# Substitutions in a minibinder against a Deinococcus CENP-V/GFA domain-containing protein

The target was a CENP-V/GFA domain-containing protein from Deinococcus.

Target sequence: MNTPMIHWQGERMADWKPGLIRQEDGGTGHHYVCPCGCNRVYFAPHAVVSGSVETGDLTLTPSLFHNAPGCCGWHGWLRDGVFESVETAWHTRTW

Starting binder sequence: MVKLIGADGNSFVFERGDLEYALQMPDPPSDEEIRRQAKAAAKFFDDPADRRAVESFVDEYLSR

In silico complex, binder last:
Amino acid sequence: MNTPMIHWQGERMADWKPGLIRQEDGGTGHHYVCPCGCNRVYFAPHAVVSGSVETGDLTLTPSLFHNAPGCCGWHGWLRDGVFESVETAWHTRTW
Amino acid sequence: MVKLIGADGNSFVFERGDLEYALQMPDPPSDEEIRRQAKAAAKFFDDPADRRAVESFVDEYLSR
């Protein structure tokens, strides 16, 4: 699943969408709304490889993994302005 | 009123009313790194009391 980043420009909580992102004030970390749609906000101090929020082509490293207790478990990358979820074998049918 | 509702070696999950907010670091960080990133994460909140609470919960967690 791919979710394009959206430059977060002051949207209120009621208007939050998956993939809203902005850089922290005075630093290189980012706040973003989980691309899975759970509406939780994350702060990640992940290193910038290239691009920016403003140019819409941000790439971060390493992967983003929302695995804390109670979190949704979304795991993926932000590459060239797209949150790309890691596809796993659980897509295969169960019976 | 920000509360800490979950923590492990590289993440801290906070709640303020309907908002859930998580500091998510990529690798198990040093205590110094955790404090630095908690200070950065606290800036998400406008209320100085909430910012102090984020840092205090992190300090308390690290004091064990």

All structures and binding effects here were computed rather than measured, and may be mistaken.

## Trial 1: Q37D

Binder Q37, in helix 1, rested against target P45. Substituting aspartate gave a predicted gain, and this variant became the reference.

D37 still touched P45, while binder Y21 lost its contact with target F43. A shorter, negatively charged side chain may have suited this spot, but the contacts did not reveal why.

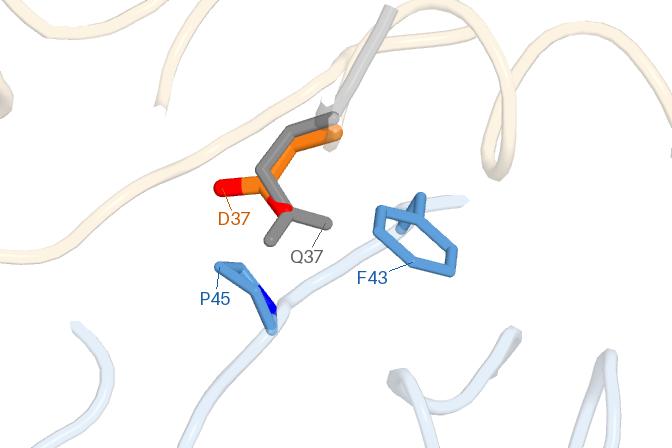
Q37D near target F43 and P45, with the old side chain gray, the new one orange and target residues blue. Only one of the repeated predictions is pictured each time, with dashes for its possible hydrogen bonds; the text follows the consensus of the predictions, so the two can differ.

## Trial 2: Y21R and A41R

In strand 3, binder Y21 touched target V41 and hydrogen-bonded to H31. In helix 1, binder A41 touched target F43 and made a backbone hydrogen bond to H31. With arginine at both positions, predicted affinity decreased sharply, and the reference stayed.

No reliable pose emerged. Long, charged side chains probably fitted poorly against this largely nonpolar patch, though either substitution could have been responsible.

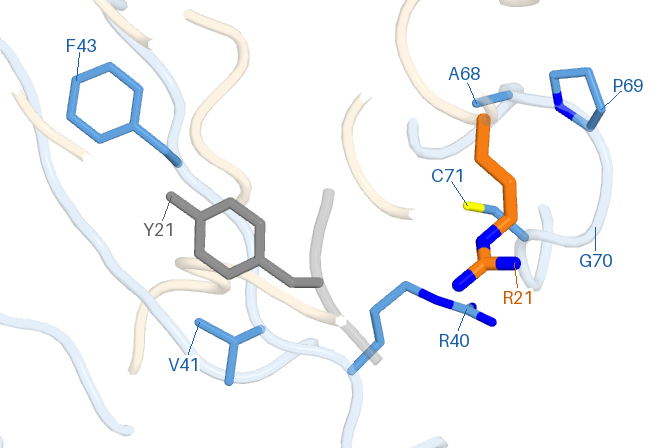
Y21R overlaid on the reference pose, near target R40, V41 and F43.

## Trial 3: L19Q and A22I

Both substitutions lay in strand 3. Binder L19 touched target M13 and W16, while binder A22 touched Y42 and paired its backbone with target V41 and F43. Predicted affinity increased, and both changes entered the reference.

Q19 kept leucine's contacts and added a hydrogen bond to the target N39 backbone. I22 preserved the pairing and extended its packing to target R40 and C71. Elsewhere, binder S11 met target A68, and binder Y21 exchanged target H31 for W16. Glutamine's amide, isoleucine's strand-favoring branched shape, or both may have helped.

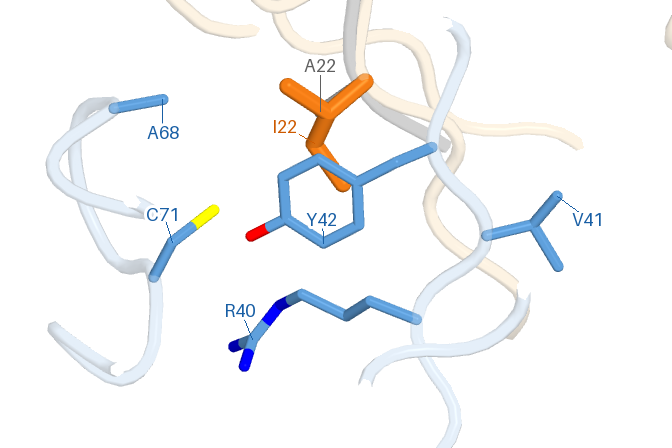
A22I among target R40, V41, Y42, A68 and C71.

## Trial 4: Q24R and D37E

Binder Q24, in strand 3, lay against target Y42 and F65, paired its backbone with F43, and hydrogen-bonded to N67 and the F65 backbone. Binder D37 touched target P45. The double substitution scored far below the reference and was dropped.

The binder could not be placed with confidence. Arginine cannot accept hydrogen bonds through its side chain as glutamine can, which may have mattered, but so may the longer acid at position 37.

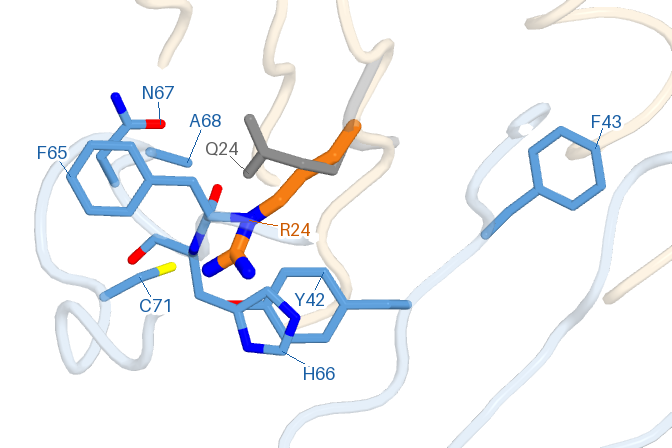
Q24R overlaid on the reference pose, near target Y42, F65 and N67.

## Trial 5: A41Y

Binder A41 presented only a methyl group to target F43. Tyrosine in its place caused a large predicted loss, so alanine stayed.

The tyrosine still touched F43 but found no new partner. Since this substitution came alone, it suggested that there was little room where the binder's helix met the target's ring.

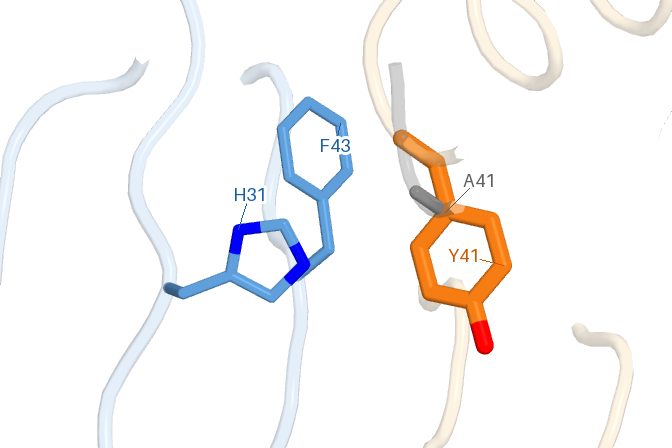
A41Y beside target H31 and F43.

## Trial 6: I22M and Q24W

Binder I22 sat against target R40, Y42 and C71, and binder Q24 hydrogen-bonded to target F65 and N67. With methionine and tryptophan there, the design was much less likely to bind, by the model, and was set aside.

Its placement was uncertain. Methionine lacks isoleucine's branching, and tryptophan replaces a slim amide with a broad ring, so either could have disturbed the paired strands.

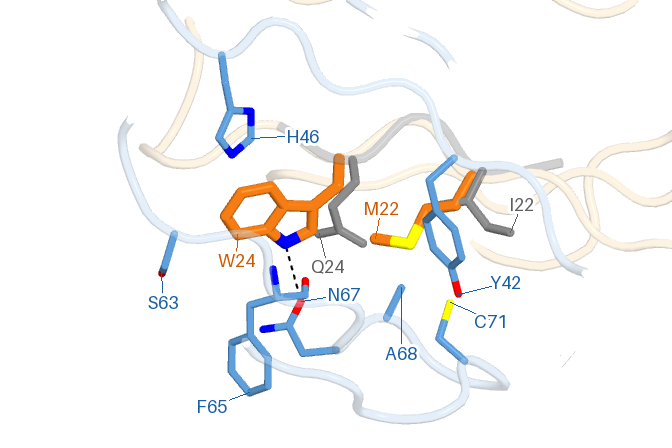
Q24W and I22M near target Y42, F65, N67 and C71.

## Trial 7: A7W and Q19F

Binder A7, in strand 1, only grazed target P69. Binder Q19 touched target M13 and W16 and bonded to the N39 backbone. Making both aromatic lowered predicted affinity, and the reference was retained.

W7 remained at the fringe. F19 kept the M13 and W16 contacts but lost the hydrogen bond. Binder D18 reached target M13, and binder Y21 shifted from target W16 to H31 and F43. The missing bond was a plausible cause, though A7W could not be excluded.

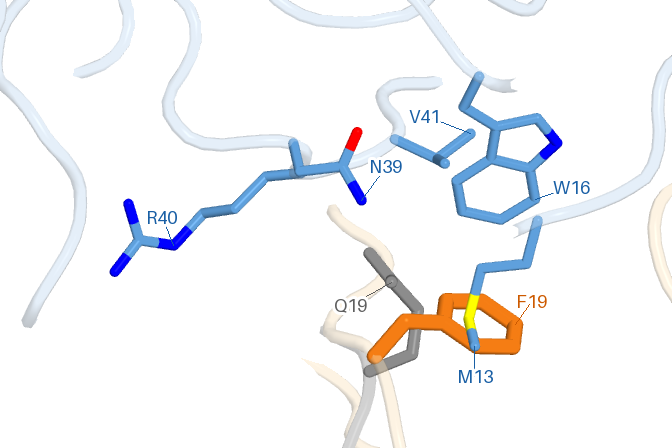
Q19F near target M13, W16 and N39.

## Trial 8: F44Y

Binder F44, in helix 1, lay across target H31, V41, Y42 and F43. Adding a hydroxyl to make tyrosine brought a predicted loss, and the substitution was not kept.

Y44 held H31 and V41 and reached target W8, but left Y42 and F43. Binder Q19 lost its bond to target N39, and binder Y21 traded W16 for a bond to H31. Accommodating the hydroxyl probably shifted the ring and its neighbors unfavorably.

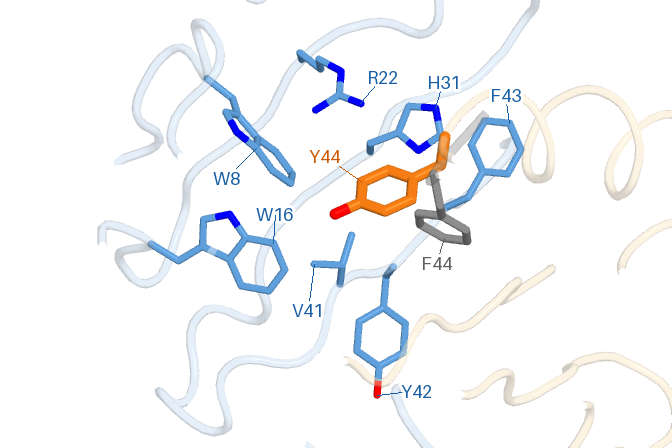
F44Y among target W8, H31, V41, Y42 and F43.

## Trial 9: Y21D and L23Y

Along strand 3, binder Y21 touched target W16 and V41, and binder L23 touched target F43. Predicted affinity was far lower with aspartate and tyrosine in their places, and neither was carried forward.

No dependable complex was obtained. Burying a carboxylate against nonpolar residues is costly, and tyrosine may have crowded F43, but the two effects could not be separated.

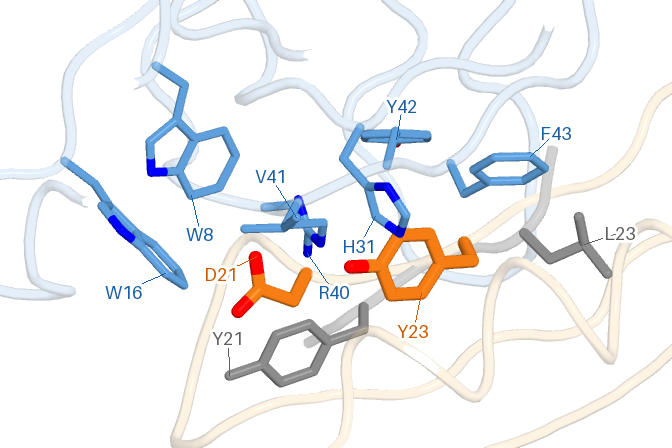
Y21D and L23Y overlaid on the reference pose, near target W16, V41 and F43.

## Trial 10: E20Y and F44W

Binder E20, in strand 3, formed a salt bridge with target R40 and paired its backbone with V41. Binder F44 covered target H31 and V41 through F43. The two substitutions left predicted affinity about unchanged, and the reference stayed.

Y20 lost the salt bridge but kept the R40 contact and backbone pairing. W44 left V41 and gained a hydrogen bond to H31. Either the salt bridge contributed little, or the new side chains offset its loss.

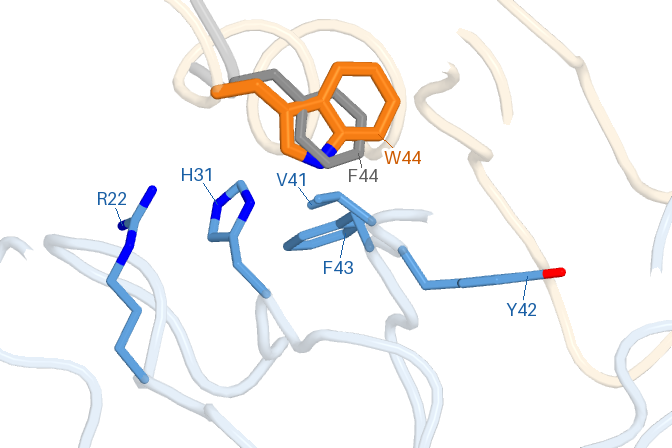
F44W near target H31, V41, Y42 and F43.

## Trial 11: P26H and F44V

Binder P26, in the loop after strand 3, touched target P45, H46 and P62, while binder F44 spanned target H31 and V41 through F43. With histidine and valine, the variant scored above the reference and replaced it.

H26 retained H46 and P62, and V44 touched only H31. The reduced packing did not explain the predicted gain. Removing proline may have relaxed the loop, or valine may have let the helix settle more comfortably.

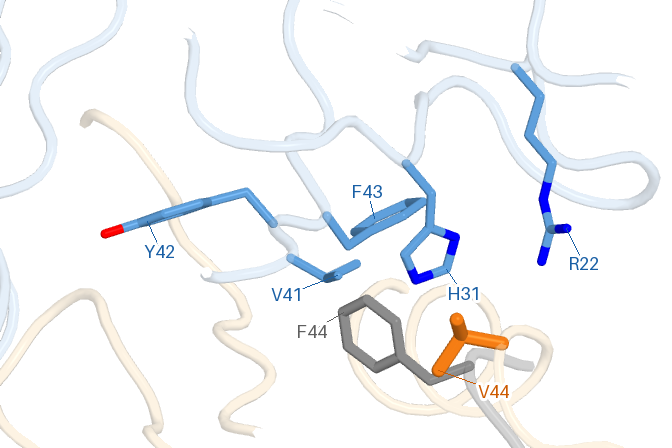
F44V near target H31, V41, Y42 and F43.

## Trial 12: Q19W and K43Y

Binder Q19, still against target M13 and W16, now hydrogen-bonded to both the backbone and side chain of N39. Binder K43, in helix 1, bonded to the target D25 backbone. Replacing them with aromatics produced a large predicted loss, leaving the reference unchanged.

W19 spread over target M13, W16, V33 and N39 through V41, without glutamine's hydrogen bonds. Y43 gave up D25 and made a backbone bond to target R22. Binder E20 gained backbone pairing with N39, and binder D37 reached target F43. The added contacts apparently could not repay the lost polar interactions or the cost of fitting larger rings.

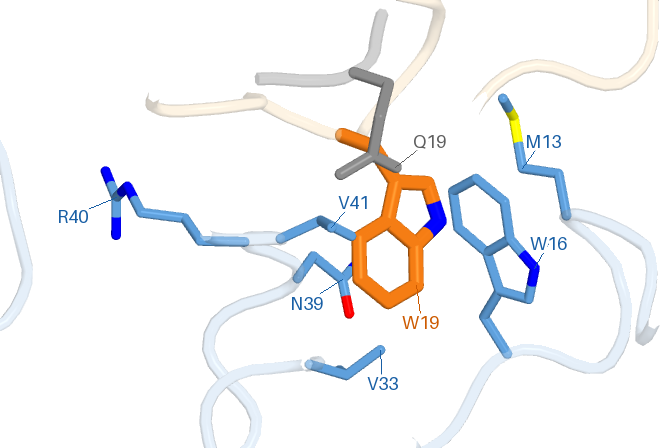
Q19W among target M13, W16, V33, N39, R40 and V41.

## Trial 13: L23E and Q24T

Binder L23 leaned on target F43. Binder Q24 touched target Y42, paired with the F43 backbone and bonded to N67. Predicted affinity decreased steeply with glutamate and threonine, and both were discarded.

The model found no convincing pose. Glutamate would have brought charge against an aromatic ring, and threonine was perhaps too short to reach N67.

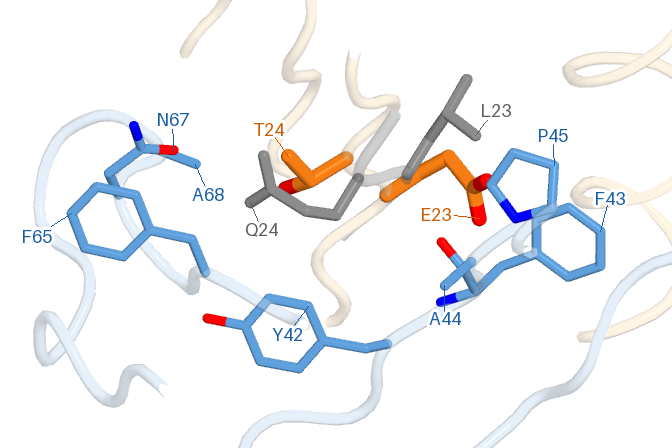
Q24T and L23E overlaid on the reference pose, near target Y42, F43 and N67.

## Trial 14: D37S and A41E

On helix 1, binder D37 touched target P45, and binder A41 touched target F43 while its backbone bonded to H31. The serine and glutamate variant scored far below the reference and was not adopted.

Its contacts could not be assigned reliably. Glutamate may have been too large for position 41, as tyrosine and arginine seemed to be, although D37S also removed an aspartate that had given a predicted gain.

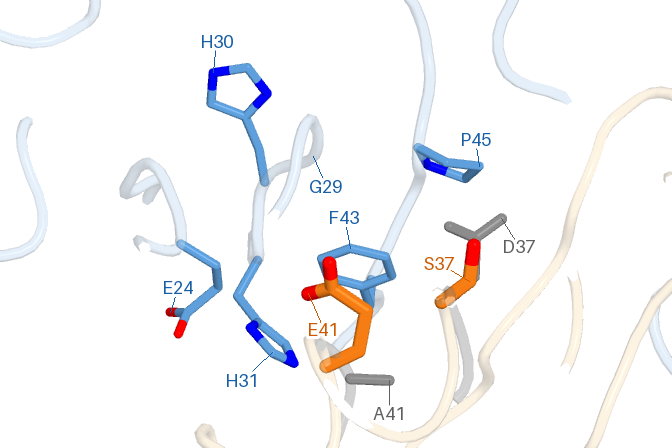
A41E and D37S overlaid on the reference pose, near target H31, F43 and P45.

## Trial 15: D8N and Q19L

Binder D8, in strand 1, only brushed target N67, A68 and P69. Binder Q19 touched target M13 and W16 and bonded to N39. With asparagine at position 8 and leucine restored at 19, predicted affinity was much lower, and the reference stood.

N8 stayed peripheral, while L19 kept the packing without the N39 bonds. The binder's helix lost its contacts with target H31 and D25 and gained others with F43 and E24, including a salt bridge from binder K43. Losing glutamine's amide seemed the likelier cause, though D8N also removed a charge.

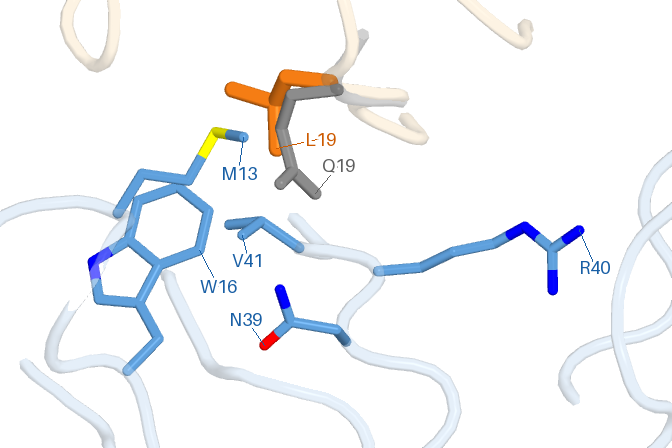
Q19L near target M13, W16 and N39.

## Trial 16: Q19D and Y21S

Binder Q19 engaged target M13, W16 and N39, and binder Y21 lay against target W16 and V41. Shortening both made the design far less likely to bind, by the model, and neither substitution was kept.

D19 made no consistent target contact, while S21 hydrogen-bonded to target H31. Binder E20 lost its backbone pairing with V41, and binder Q24 left target Y42. The small polar side chains probably left the W16 patch uncovered and loosened the strand.

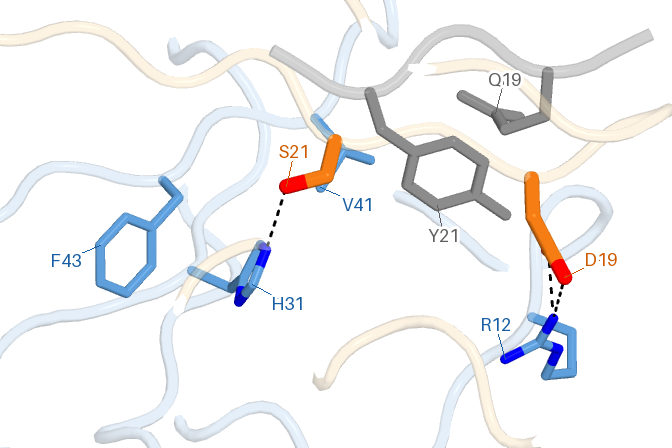
Q19D and Y21S near target R12, H31, V41 and F43, with the reference binder overlaid on the variant's pose.

## The final design

The best design carried L19Q, A22I, P26H, Q37D and F44V, and its predicted affinity was far higher than that of the starting binder.

Final binder sequence: MVKLIGADGNSFVFERGDQEYILQMHDPPSDEEIRRDAKAAAKVFDDPADRRAVESFVDEYLSR

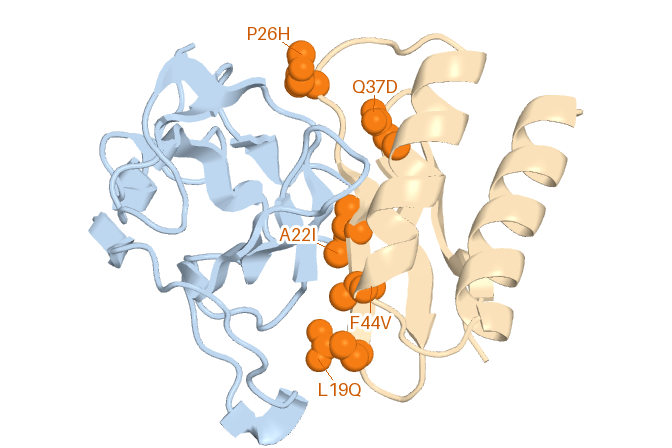
The final complex, with the target pale blue, the binder pale orange and side chains that differ from the start as orange spheres.

## What the predictions favored

The modelled interface centered on binder strand 3, whose positions 20, 22 and 24 paired with the backbone of target V41 and F43. Along it, the predictions favored glutamine at 19 and 24, combining packing with hydrogen bonds to target N39 and N67. Between them, they favored an aromatic at 21 against target W16 and V41, a branched hydrophobic residue at 22 against Y42, and leucine at 23 against F43. The salt bridge from binder E20 appeared replaceable. These preferences all came from paired substitutions and remained tentative.

In binder helix 1, single substitutions supported aspartate at 37 and a small alanine at 41. Valine at 44 and histidine at loop position 26 were favored as a pair.

The predictions argued against bulk at binder position 41 and tyrosine at 44. Less directly, they also disfavored charge at 21 or 23 and giving up the glutamine at 19 or 24, even for a side chain that touched more of the target.